Target, the ribosomal silencing factor RsfS from a Spirochaetales bacterium: MEDTSDKQQQTETNEALVQSLGVYLRDLKAKDVVVLDVRNQCSWSDWFVLATYNSQGHLRGIIDELDVWAVAQDVRLGRPKKKQVNEWMLIDWDNIVIHLFSEKARAYYELEKLWFNAPASVYTLSS

Starting design, a 94-residue minibinder: GLEETREKLLEVLKDFLEDGEESGDRVIGSSDMVKIMVHAVLYKKELEKVGKYEYADKIEKFMEELEKIPPDEDSYDEFEELIEELIELVEEEQ

Predicted structure:
């Protein structure tokens, strides 16, 4: 029982990383931060992390902070993309896909409905 | 509506092919798959709203085939071929 720490640490490290990312985005004031566990939903990604920004400046700030955070966490970056539309920006971190939406895009795409069977963790600012 | 979702899906599909040609990297990223799948679902739903169920079923079959392809360099040609076929299907619906 007490010697299960290695398995616990490995599972906690994987989930702890995405949970830390969820908390981080929430603390950066992103709205509707949701982590979807898609490991049983698709073969090409393990996690979707969804967040809503409220301005272009906020988006830039989030991206800058994520770049710093990725280096600090030794995160493997996916293939670089040439350009993305700011309304729905996707960032590949190996087995994690980060989705940064404008409010309009978040309402339009409703990603949680598309992956409704994926376990979800919600990160909101408490009062 | 149907026209908007069709245009967005076509744009995503064509951007994927253009990016592959320009970058020279033959890699299917997770974000590529997400963009394609999400826009395909949205288009499929609009087809269903207007009663074009046969087209909606074809879109669903393409989505299933795309998802089966491993995201690696050995599978890129197969993935690219399916994307080209999907573009033809979507343009044909016009």
């Amino acid at each position: 029982m007490e010697d299960t720490s290695d398995k616990q640490q490995q599972t906690e490290t994987n989930e702890a990383l995405v949970q830390s990312l969820g908390v981080y985005l929430r603390d950066l004031k992103a709205k509707d931060v949701v982590v979807l566990d898609v490991r049983n939903q698709c073969s090409w990604s393990d996690w979707f992390v969804l967040a809503t920004y409220n301005s272009q400046g906020h988006l830039r700030g989030i991206i800058d902070e994520l770049d710093v955070w990725a280096v600090a966490q030794d995160v493997r970056l996916g293939r670089p993309k040439k350009k993305q539309v700011n309304e729905w920006m996707l960032i590949d971190w190996d087995n994690i896909v980060i989705h940064l939406f404008s409010e309009k895009a978040r309402a339009y795409y409703e990603l949680e409905k598309l992956w409704f069977n994926a376990p979800a963790s919600v990160y909101t600012l408490s009062s | 509506g149907l026209e908007e979702t069709r245009e967005k899906l076509l744009e995503v599909l064509k951007d994927f092919l253009e990016d592959g040609e320009e970058s020279g990297d033959r890699v299917i990223g997770s974000s590529d798959m997400v963009k394609i799948m999400v826009h395909a679902v949205l288009y499929k739903k609009e087809l269903e709203k207007v009663g074009k169920y046969e087209y909606a079923d074809k879109i669903e079959k393409f989505m299933e085939e795309l998802e089966k392809i491993p995201p690696d360099e050995d599978s890129y040609d197969e993935f690219e071929e399916l994307i080209e076929e999907l573009i033809e299907l979507v343009e044909e619906e016009q």

The binder lays its second helix across a largely hydrophobic surface of the target. That surface is built from strand residues F48, W88, L90 and H99, loop residues W44 and W115, and helical residues Y108, Y109, L111 and L114. To one side, the target's R79, K81 and K82 meet acidic binder side chains. Every structure and effect described here is a prediction, and none comes from a binding measurement. Each design makes one edit to the incumbent, the best binder so far, and is compared with it.

Q: Binder V34, in the second helix, rests against the target's W44, F48, W88, L90 and H99. What does V34T do?

A: The modelled interface improves, and this design becomes the incumbent. T34 keeps only L90 as a packing partner but forms a hydrogen bond with W44. Elsewhere, binder S30 bonds to the backbone of target D94, binder M37 reaches W44 and binder E4 reaches target Y108, while some polar links to target R79 disappear. Threonine is close to valine in size and shape, so it probably adds a polar partner for W44 without crowding the site.

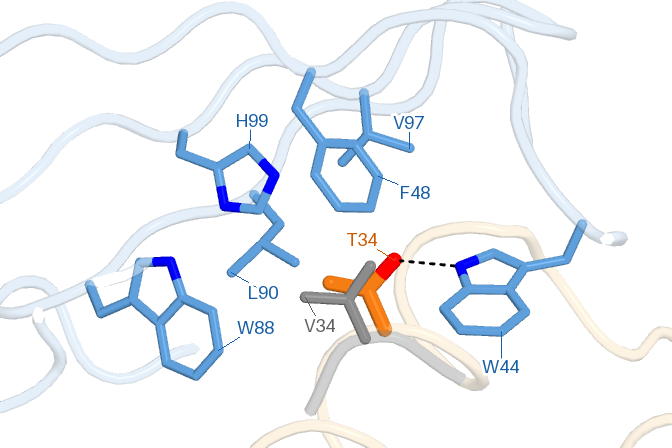
V34T among target W44, F48, W88, L90 and H99, with the old side chain in gray, the new one in orange and the target's residues in blue. Here and below, any dashes link polar atoms that lie close in one sampled model; the discussion ignores those that don't recur across predictions.

Q: Farther along the same helix, binder L42 lies against target Y108 and Y109. How does L42F compare?

A: Predicted affinity is about the same, so leucine stays. F42 meets the same tyrosines, while a few contacts elsewhere lapse, including the bond from binder S30 to target D94. An aromatic ring seems to offer these tyrosines little beyond what leucine supplies.

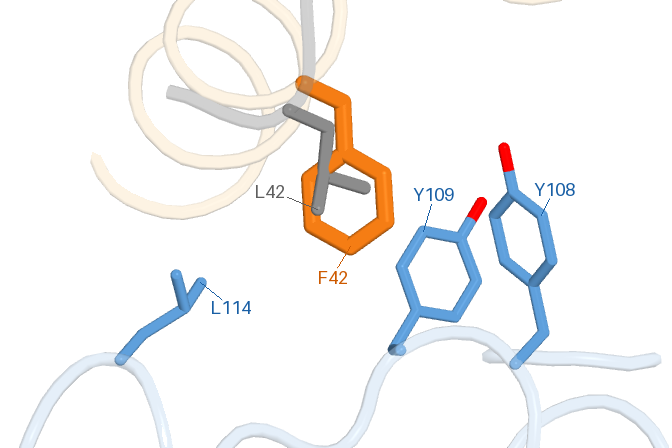
L42F beside target Y108, Y109 and L114.

Q: Binder D15, in the first helix, only grazes target K83. What happens with D15S?

A: The edit is computed to be neutral and is not kept. S15 has no consistent contact with the target, and the salt bridge from binder D19 to target K81 is lost. Neither that bridge nor the charge at position 15 appears to contribute much.

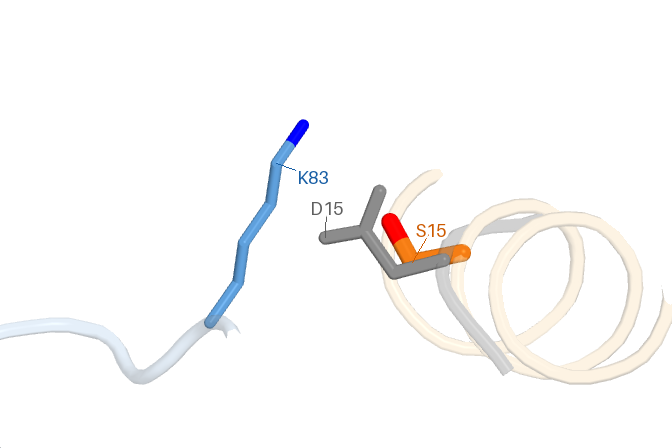
D15S near target K83.

Q: Binder H39, in the second helix, sits against target W88 and Y109 and hydrogen-bonds to the tyrosine. How does H39N fare?

A: The modelled interface is neither better nor worse, and histidine remains. The smaller N39 loses the hydrogen bond and only skims both rings. The contacts do not explain why this costs so little, though the result suggests that the bond is dispensable.

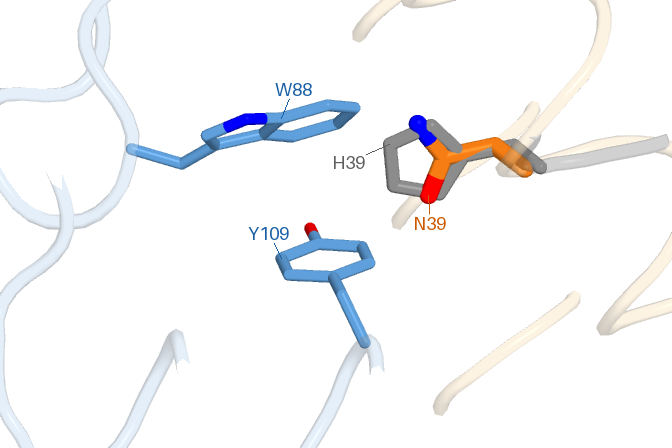
H39N next to target W88 and Y109.

Q: Binder V38, in the middle of the second helix, touches target W88, Y109, L114 and W115. What is the effect of V38Y?

A: This design is predicted to bind far more weakly and is discarded. Y38 keeps those neighbors, adds target L111 and hydrogen-bonds to the backbone of Y109. However, binder H39 loses its hydrogen bond to Y109, and binder L42 no longer rests on that ring. The likely problem is bulk: a tyrosine in a space suited to valine may disturb how the rest of the helix sits. A side chain can gain contacts while the interface as a whole suffers.

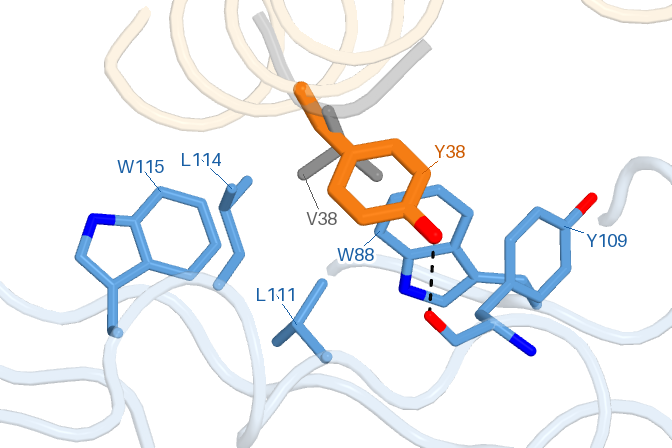
V38Y among target W88, Y109, L111, L114 and W115.

Q: Near the start of the first helix, binder E4 leans on target Y108. What follows from E4T?

A: Predicted affinity holds steady, and the incumbent stands. The shorter T4 hardly reaches Y108, which suggests that the glutamate's contact is a minor one.

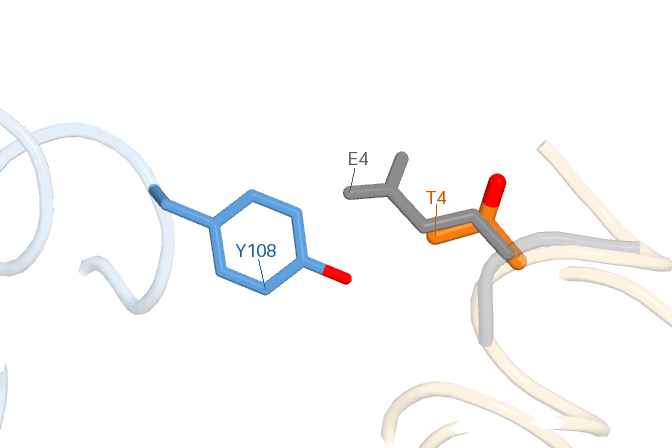
E4T near target Y108.

Q: Binder D19, in the first helix, forms a salt bridge with target K81. Does D19E change the prediction?

A: Not appreciably, and aspartate is retained. E19 makes the same salt bridge. Both side chains carry a negative charge, and the flexible lysine can presumably accommodate either length.

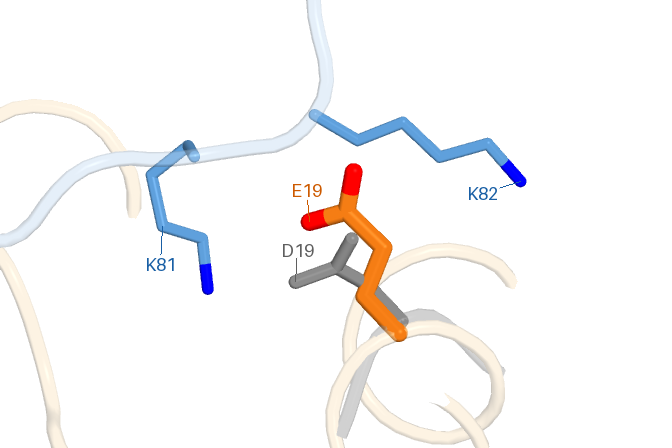
D19E beside target K81 and K82.

Q: With binder E4 still against target Y108, how does E4I turn out?

A: It is an equivalent predicted binder and is set aside. I4 makes only glancing contact with Y108, and a salt bridge between binder D25 and target R79 drops out. Isoleucine could suit an aromatic surface, but like threonine it seems too short to engage the ring from here.

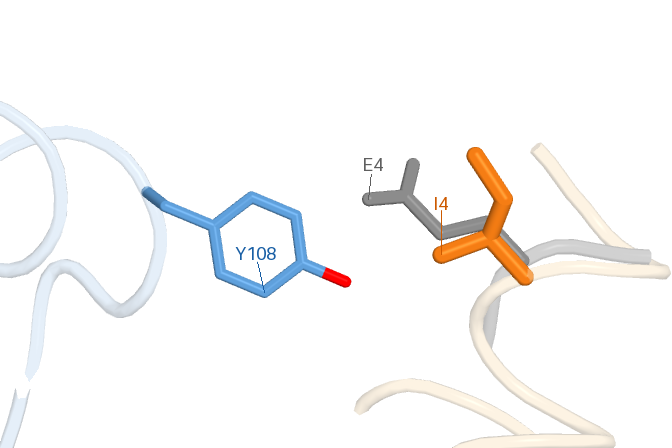
E4I near target Y108.

Q: What does D19I do in place of the salt bridge between binder D19 and target K81?

A: The modelled interface comes out about even, so the edit is not adopted. I19 rests against K81, whose side chain offers a stretch of hydrocarbon as well as a charge. Binder T34 gains contact with target W88, while binder D25 and S30 lose their links to target R79 and D94, respectively. A negative charge appears to be optional at position 19.

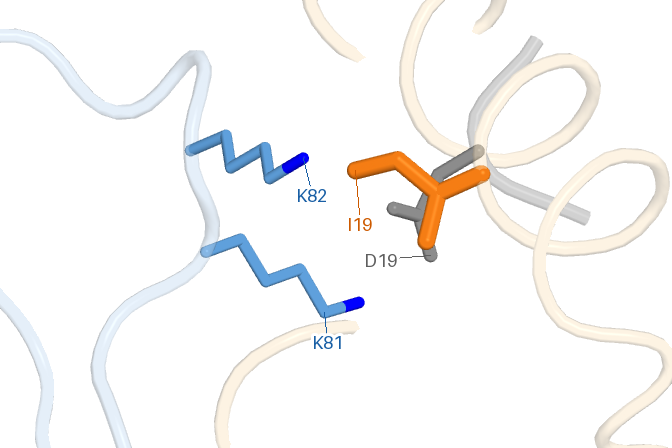
D19I beside target K81 and K82.

Q: Binder D25, in the loop between the first two helices, lies along target R79 and forms a salt bridge with it. What comes of D25N?

A: Predicted affinity is essentially unchanged, and D25 stays. The uncharged N25 just brushes target R79 and P80, and binder T34 picks up target W88. Salt bridges at the rim of an interface compete with water, which may be why this one is not missed.

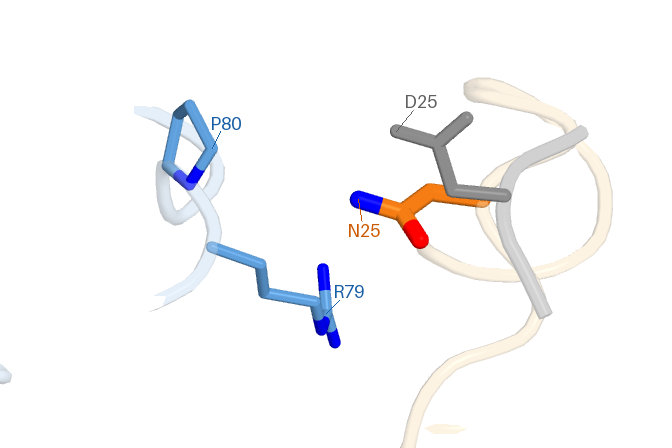
D25N near target R79 and P80.

Q: D25E keeps the charge of binder D25, the partner of target R79, on a longer side chain. Where does that leave the design?

A: It is predicted to bind about as tightly as the incumbent, which remains in place. E25 scarcely meets R79, so keeping the charge does not preserve the bridge. Together with D25N, this suggests that little depends on the pairing.

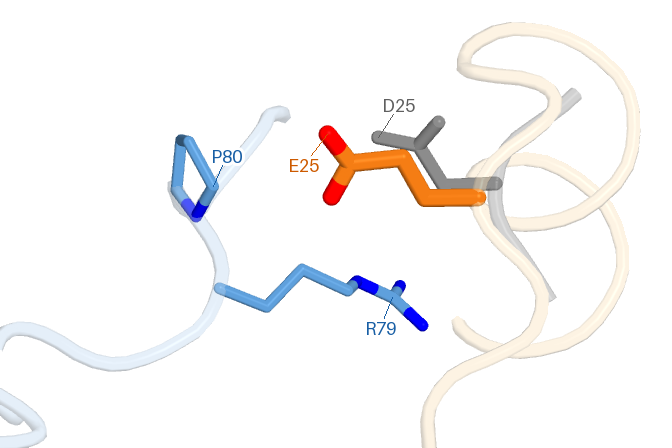
D25E near target R79 and P80.

Q: Binder K45, toward the end of the second helix, has only a faint contact with target L114. What does K45I bring?

A: The computed effect is negligible, and lysine is kept. Isoleucine is a natural chemical match for leucine, yet I45 engages L114 just as faintly. The position probably lies too far out for them to pack together.

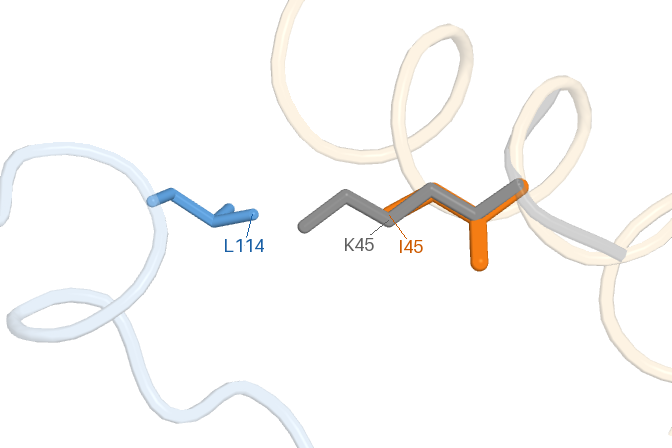
K45I near target L114.

Q: And how does K45R compare with binder K45, at the fringe of target L114?

A: Predicted affinity again stays level, and the incumbent is unchanged. R45 also only grazes L114. Charged and hydrophobic side chains fare alike here, as expected for a position largely outside the interface.

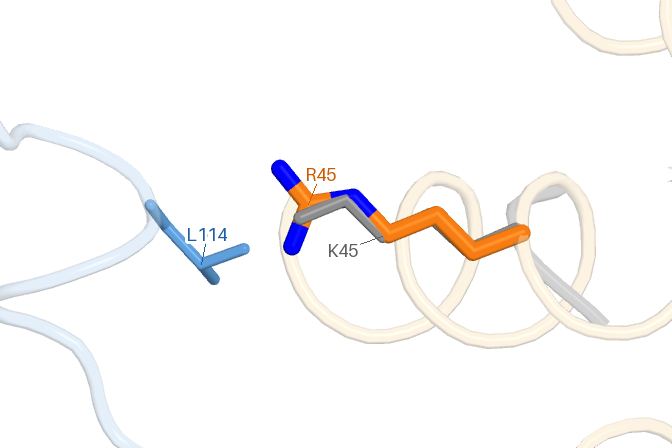
K45R near target L114.

Q: Binder K8, in the first helix, lies against target Y108. What is the result of K8L?

A: This design is a better predicted binder and becomes the incumbent, carrying V34T/K8L. L8 touches target N86 as well as Y108, and binder V12 now meets target V85. The charged pairs rearrange, with binder D19 moving from target K81 to K83 and binder D25 taking up K81. Binder K35 leaves target W88, and binder E67 loses a hydrogen bond to the backbone of target S43. Leucine plausibly covers the tyrosine without bringing a charge into the contact, letting the first helix settle against the target's V85 and N86.

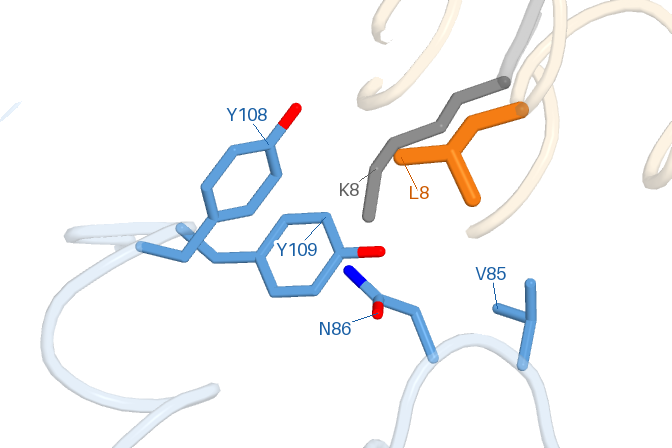
K8L among target V85, N86, Y108 and Y109.

Q: Binder P71, in a loop after the third helix, has no lasting target contact in the incumbent. What happens with P71L?

A: The edit is computed to be neither favorable nor unfavorable, and proline stays. L71 reaches target W44, and binder D15 forms a salt bridge with target K83. Meanwhile, binder D25 and D32 lose bridges to target K81 and K83, respectively, and binder K35 leaves target V85. These gains and losses may simply cancel.

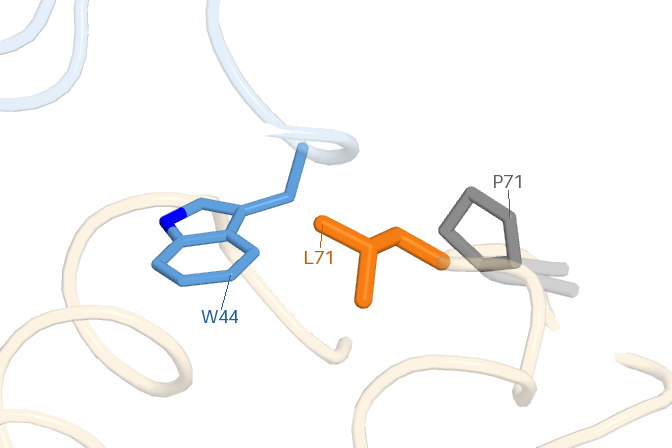
P71L beside target W44.

Q: Binder D19 now forms its salt bridge with target K83. How does D19Q fare?

A: The modelled interface is much the same, so aspartate remains. Q19 hydrogen-bonds to K83 in place of the bridge. This fits the glutamate and isoleucine results: position 19 seems to accept acidic, neutral polar and hydrophobic side chains.

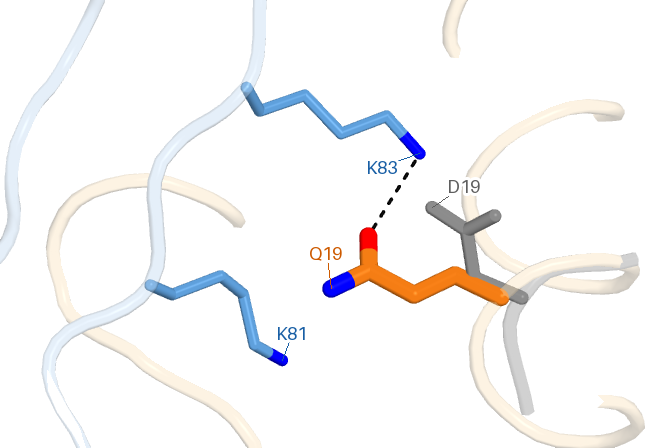
D19Q near target K81 and K83.

Q: Binder T34 hydrogen-bonds to target W44 and nestles against W88 and L90. What does T34F do?

A: Predicted affinity is much lower, and threonine stays. F34 cannot make the hydrogen bond, and it contacts target W44, F48 and W115 instead of W88 and L90. Binder S30 loses its bond to target D94, and binder D25 and D32 lose bridges to target K81 and K83, respectively. Valine also lacked the bond to W44, so the size of the ring is a likely cause of so large a drop. Across the three residues tried, the predictions favor a small side chain here, preferably one with a hydroxyl.

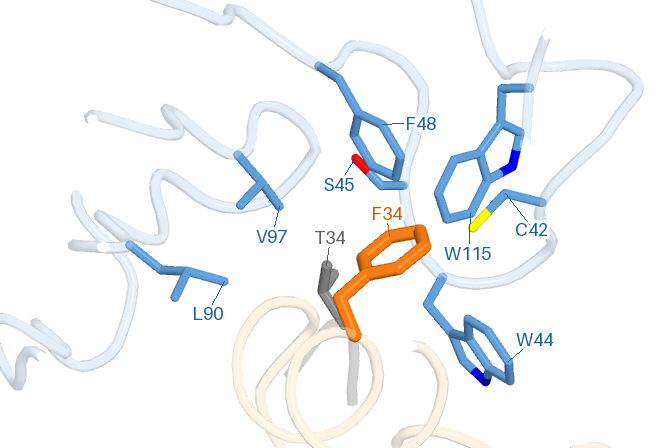
T34F among target W44, F48, L90, V97 and W115.

The best design overall is V34T/K8L, which has a confidently modelled interface and is predicted to bind more tightly than the starting design.

Its sequence: GLEETRELLLEVLKDFLEDGEESGDRVIGSSDMTKIMVHAVLYKKELEKVGKYEYADKIEKFMEELEKIPPDEDSYDEFEELIEELIELVEEEQ

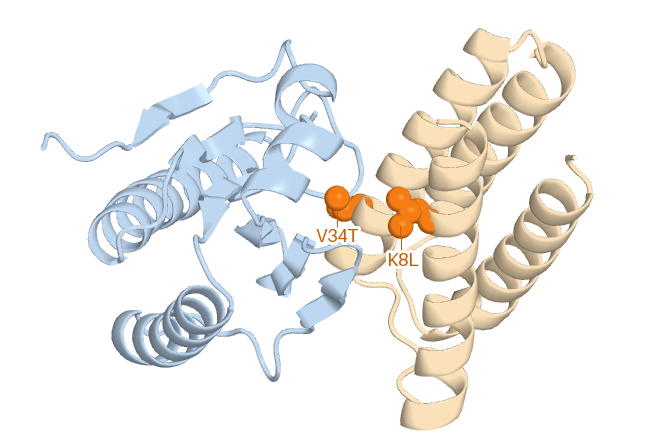
The final complex, with the target in pale blue, the binder in pale orange and the side chains changed by V34T/K8L as orange spheres.

Against this target, the predictions favor a helix with compact side chains at the center of the site. Binder position 34 does best with threonine, which bonds to target W44 while touching W88 and L90. Position 38 suits valine, set among target W88, Y109, L111, L114 and W115. Large aromatic rings are the thing to avoid at both positions, however inviting the aromatic surroundings look.

Around that center, the predictions favor leucine over lysine at binder position 8, against target N86 and Y108, and accept leucine or phenylalanine at 42, against Y108 and Y109. The final model also has binder S30 and S31 hydrogen-bonding around target D92 and D94, and binder M33 and M37 covering target W44, though no edit tests these residues. The edits tried at binder positions 4, 15, 19, 25, 39, 45 and 71 leave predicted affinity about where it was. The models therefore favor a close fit at 34 and 38 and a nonpolar contact at 8, with little to gain from the adjustments tried among the salt bridges at the rim.